The target is the bacterial Activator of Hsp90 ATPase homologue 1/2-like C-terminal domain-containing protein.

Target sequence: MTASSPGTVRLHRVLRAPAERIYRAFLDGDAMAKWLPPHGFTGKVHEMDARVGGVYRMSFTNFGTGSSHAFGGTFLELIPNEKLRYNDRFDDPNLPGVMETTVTLKPVMTGTEVHIEQSGIPAAIPVEFCYLGWQESLQLLAQLVEPNIPDNV

Starting nanobody, numbered sequentially along the chain: EVQLVESGGGLVKPGGSLRLSCAASGFTDSNNIMAWFRQAPGKEREFVSAISWSGSTQYADSVKGRFTISRDNAKNSLYLQMNSLRAEDTAVYYCAAAKKLGNLPGKAYWGQGTLVTVSS

All structures and effects described here are computed predictions, untested by experiment.

## Variant 1: Q58H and K100M

Grafting Q58H and K100M onto the starting nanobody improves its predicted grip on the target. In CDR2, Q58 only grazes target L132 and Q135, whereas the histidine ring lies against E128, Y131 and L132. In CDR3, K100 rests on target P38, while methionine just brushes F41 and G133. The fuller packing at position 58 is a plausible cause, but the two effects cannot be separated. Both substitutions enter the parent sequence.

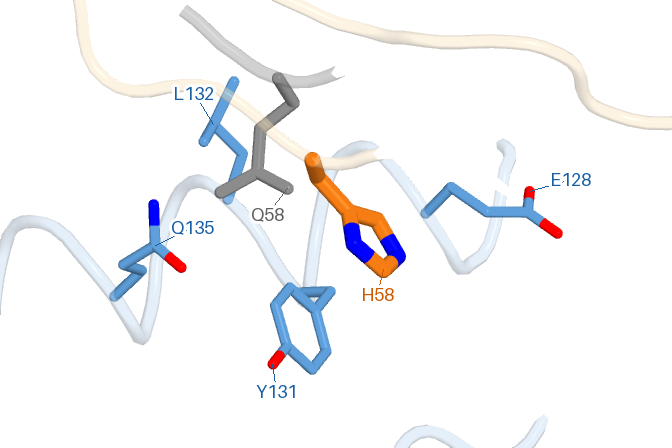
Q58H beside target E128, Y131, L132 and Q135, with the old side chain gray, the new one orange and target residues blue. Only one of the repeated predictions is pictured each time, with dashes for its possible hydrogen bonds; some don't hold up in repeat predictions, and the text doesn't count them.

## Variant 2: A50F and S56N

The A50F and S56N variant should bind less tightly than the parent sequence. Phenylalanine packs against target L132, which alanine hardly reaches, but asparagine gives up the hydrogen bond from S56 to target E136. Binder S54 also loses its bond to E136, and binder H58 comes off target E128 and Y131. These losses probably outweigh the added packing, and neither substitution is kept.

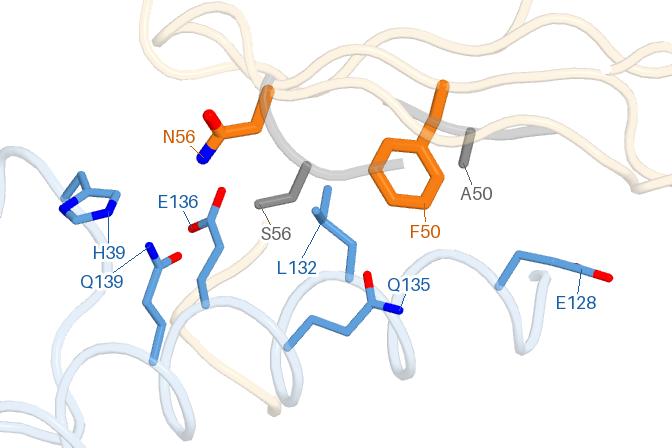
A50F and S56N with target H39, E128, L132, Q135, E136 and Q139.

## Variant 3: H58L

The expected effect of H58L on affinity is beneficial. Leucine keeps the contacts with target E128 and Y131 but drops L132, and binder W53 leaves target H39. The contacts alone do not explain the gain, though an aliphatic side chain may suit this helical surface better than a polar imidazole. L58 joins the parent sequence.

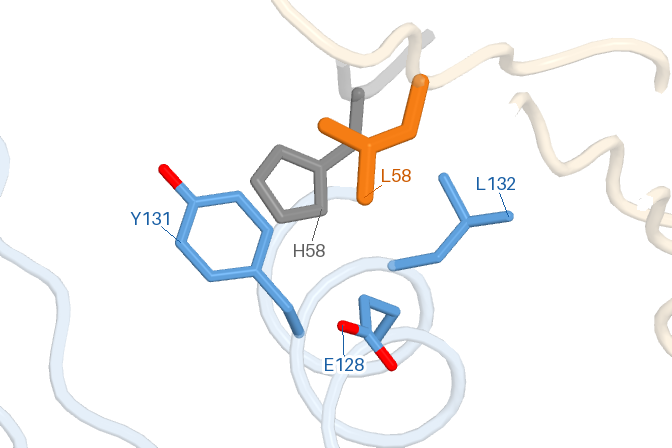
H58L with target E128, Y131 and L132.

## Variant 4: A98W

With A98W, predicted binding weakens sharply. The alanine methyl, at the base of CDR3, sits directly against target F129, and the tryptophan variant cannot be placed reliably on the target. Most likely there is no room for an indole where the target's ring needs to lie. A98 stays.

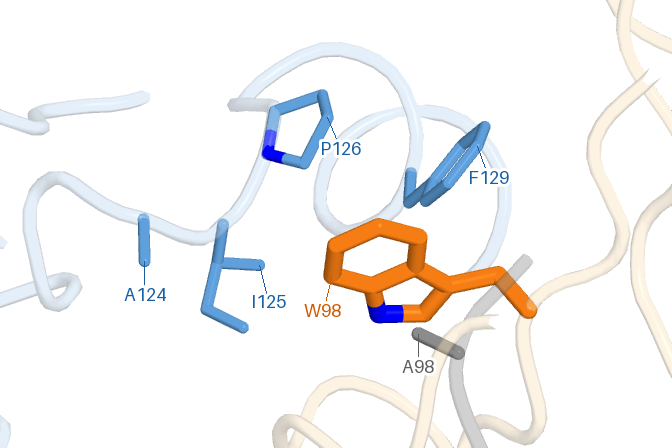
A98W with target A124, I125, P126 and F129.

## Variant 5: S54D and P105R

Introducing S54D and P105R into the parent sequence greatly loosens its modelled grip. S54 touches target H39 and hydrogen-bonds to E136; aspartate finds no lasting partner, and the bonds from binder S52 and S56 to E136 disappear too. Repulsion between the carboxylates would account for that. In CDR3, P105 fits against target I125, F129 and C130, and arginine loses C130. Either substitution could be responsible, and both are dropped.

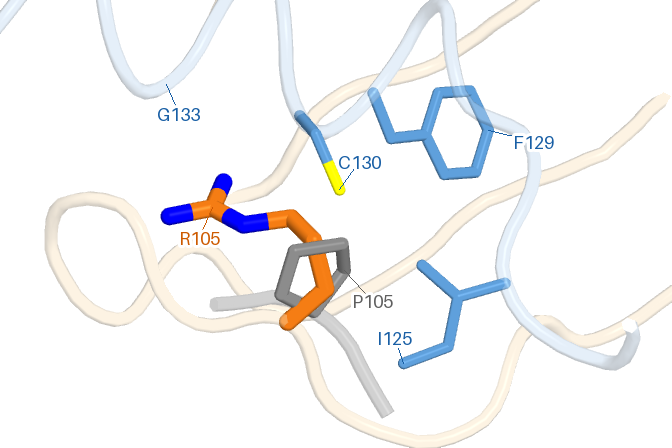
P105R with target I125, F129, C130 and G133.

## Variant 6: S56I and L58F

The S56I and L58F variant is expected to bind more weakly than the parent sequence. Isoleucine lies against target L132 and E136 but has no hydroxyl to preserve the serine's hydrogen bond to E136. Phenylalanine retains the leucine's contacts with target E128 and Y131 and adds L132. Extra hydrophobic contact seems a poor exchange for leaving a carboxylate less well satisfied. The parent sequence stands.

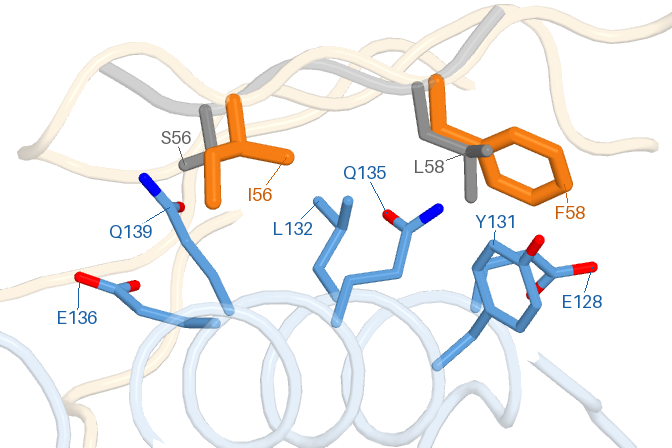
S56I and L58F with target E128, Y131, L132, Q135, E136 and Q139.

## Variant 7: S52R and P105L

The computed effect of S52R with P105L on affinity is strongly detrimental. Arginine still packs against target L132 and touches E136, but its hydrogen bond goes to the L132 backbone, whereas the serine's goes to E136. Binder S56 also loses hold of E136. At position 105, leucine keeps target F129 and forfeits I125 and C130, so hydrophobicity alone does not appear to reproduce the proline's fit. Neither substitution is carried forward.

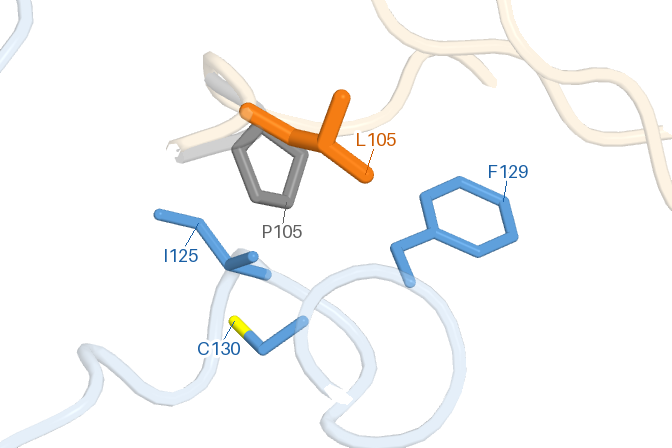
P105L with target I125, F129 and C130.

## Variant 8: A35R

With A35R, binding is predicted to fall steeply. Like binder A98, A35 in CDR1 lies against target F129. The arginine variant yields no trustworthy complex, so its contacts are unknown, but a long, charged side chain would presumably crowd the phenyl ring and be costly to bury. A35 is retained.

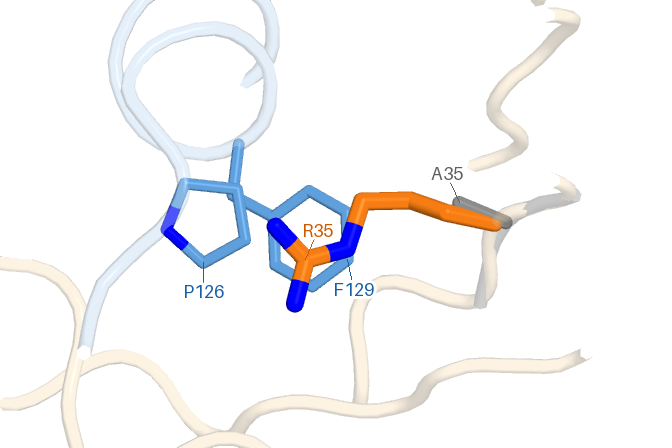
A35R, laid onto the parent's pose, with target P126 and F129.

## Variant 9: D29I and S56D

Grafting D29I and S56D onto the parent sequence loosens its predicted hold. In CDR1, isoleucine loses the hydrogen bond from D29 to target N62 and makes no stable contact of its own. D56 bonds to target Q139, but puts a negative charge beside E136, the serine's former partner. That repulsion is a likely contributor, although the pairing leaves it unproven. Both substitutions are set aside.

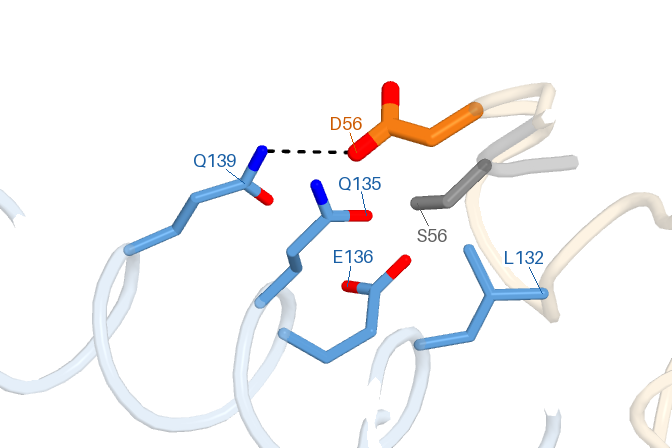
S56D with target L132, Q135, E136 and Q139.

## Variant 10: A50W and L58W

The A50W and L58W variant should bind far less tightly than the parent sequence. W50 gains packing against target L132, but W58 abandons the leucine's place on E128 and Y131 without settling elsewhere. Binder S54 loses its bond to target E136, S56 its packing there, and binder L104 its contact with target F90. Two indoles are probably more than this stretch of CDR2 can accommodate, and neither is kept.

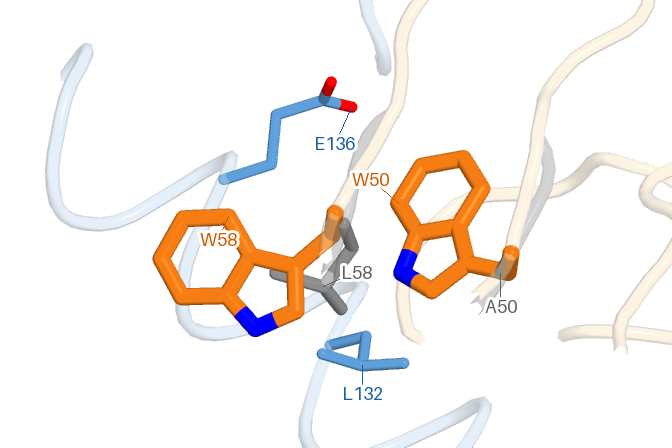
A50W and L58W with target L132 and E136, the parent laid onto the new pose.

## Variant 11: D29A and P105Q

The expected effect of D29A with P105Q on affinity is unfavorable. Alanine cannot make the aspartate's hydrogen bond to target N62. Glutamine holds on to target I125 but loses F129 and C130, and a flexible, polar side chain may match this nonpolar patch less well than the compact proline ring. New contacts from binder W53 to target H39 and binder M100 to target P38 apparently do not compensate. The parent sequence is unchanged.

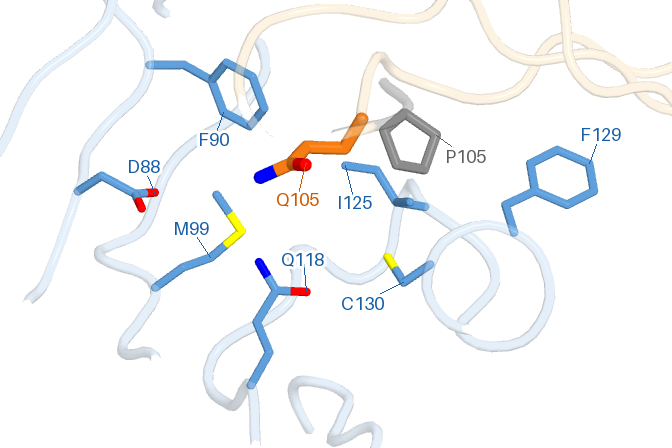
P105Q with target D88, F90, M99, Q118, I125, F129 and C130.

## Variant 12: L101N

With L101N, predicted binding holds about steady. Leucine leans on target H69, while asparagine rests against F90 instead. One ring contact replaces another, which suggests some tolerance at this CDR3 position. With no clear gain, L101 remains.

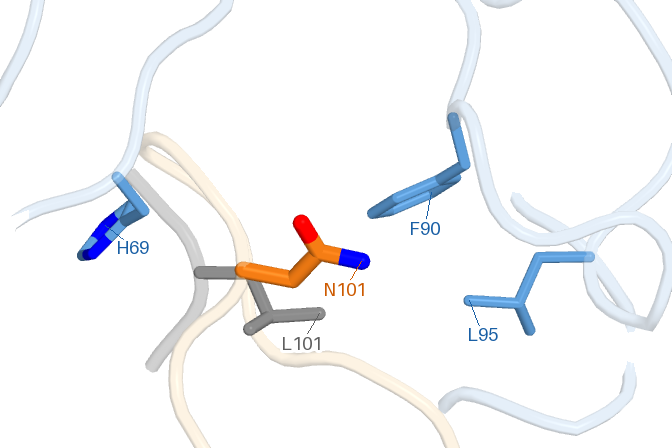
L101N with target H69, F90 and L95.

## Variant 13: L104K and G106E

Adding L104K and G106E to the parent sequence tightens its modelled grip. L104 packs against target F90 and M99; lysine lies along F71 and F90 and forms a salt bridge with D88. Its methylenes suit the aromatic rings, and its amine suits the acid beside them. G106 scarcely reaches target L95 and I125, whereas glutamate supplies a side chain that packs against F90 and L95. Either or both may underlie the gain, and both enter the parent sequence.

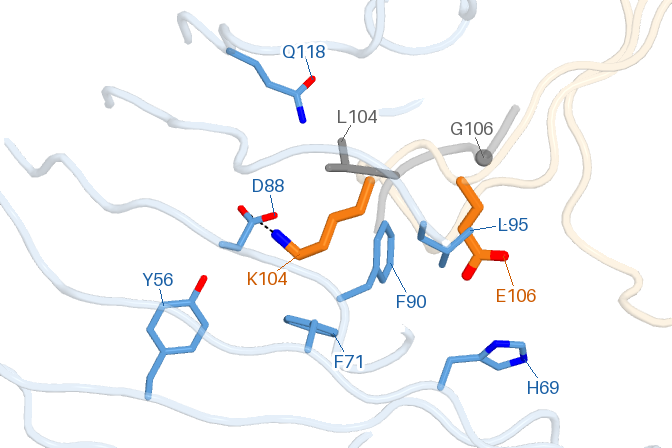
L104K and G106E with target Y56, H69, F71, D88, F90, L95 and Q118.

## Variant 14: D29F

The D29F variant should bind about as well as the parent sequence. D29 now hydrogen-bonds to target N62 and H69, and phenylalanine makes no persistent contact. Those bonds evidently add little, perhaps because water can satisfy the same groups. D29 is left in place.

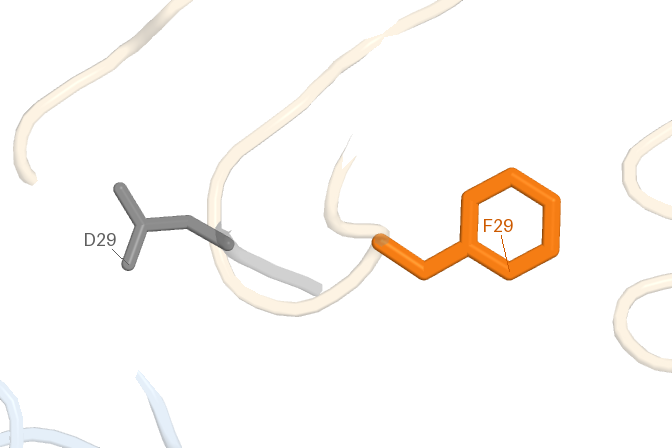
D29F, the parent laid onto the new pose, with no target residue near enough to draw.

## Variant 15: S56H and P105Q

The predicted effect of S56H with P105Q on affinity is severely detrimental. Histidine touches target E136 but hydrogen-bonds to Q139, losing the serine's bond to E136. In this parent, P105 sits against target M99, I125 and C130, and glutamine trades M99 for F129. Binder L101 also loses target F71 and F90, and binder A96 loses target F129, hinting that the proline helps shape CDR3. The cost cannot be assigned to one substitution, and neither is kept.

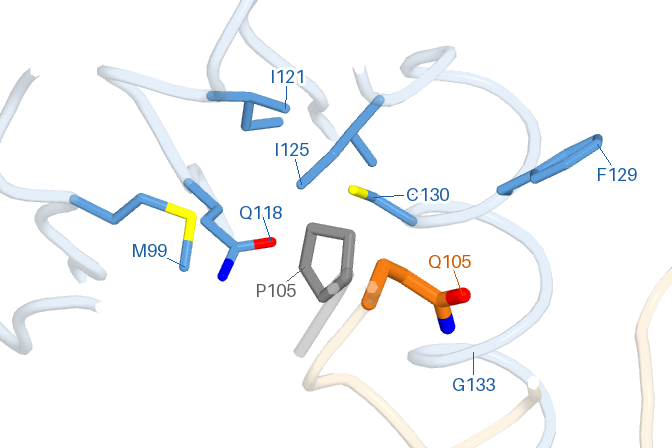
P105Q with target M99, Q118, I121, I125, F129, C130 and G133.

## What the target wants from a binder

The best design is variant 13, which carries Q58L, K100M, L104K and G106E relative to the start and is predicted to bind far better, in a confidently modelled complex.

Final sequence: EVQLVESGGGLVKPGGSLRLSCAASGFTDSNNIMAWFRQAPGKEREFVSAISWSGSTLYADSVKGRFTISRDNAKNSLYLQMNSLRAEDTAVYYCAAAKMLGNKPEKAYWGQGTLVTVSS

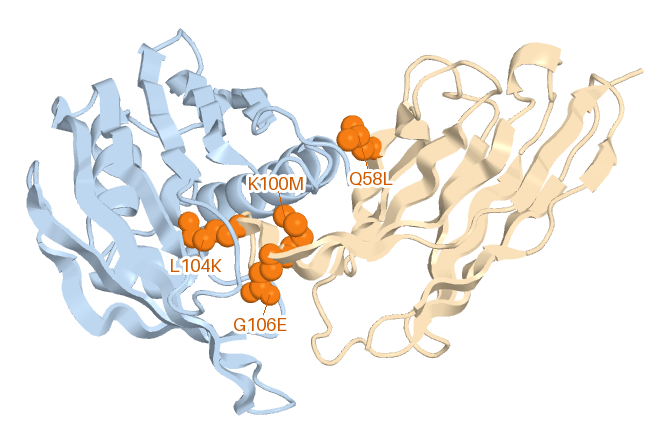
The final complex, target pale blue and binder pale orange, with side chains that differ from the start as orange spheres.

The predictions favor small side chains at binder positions 35 and 98, where target F129 lies among binder I33, F37, A96 and M100. Arginine at 35 and tryptophan at 98 are each very costly alone.

Target E136 appears to want small, neutral hydrogen-bond donors, supplied by binder S52, S54 and S56. Every variant replacing one fares worse, though always alongside a second substitution, and acids here look best avoided. Nearby, leucine is favored over histidine at binder position 58, against target Y131, while variants with phenylalanine or tryptophan at 50 or 58 lose ground.

In CDR3, the models favor K104 and E106 together, providing a salt bridge to target D88 and packing around F90. They also favor keeping P105 against target I125 and C130, although its replacements likewise come only in pairs. Binder positions 29 and 101 look more forgiving. Overall, predicted affinity benefits from close-fitting packing that preserves the bonds to target E136, and added bulk alone is no substitute.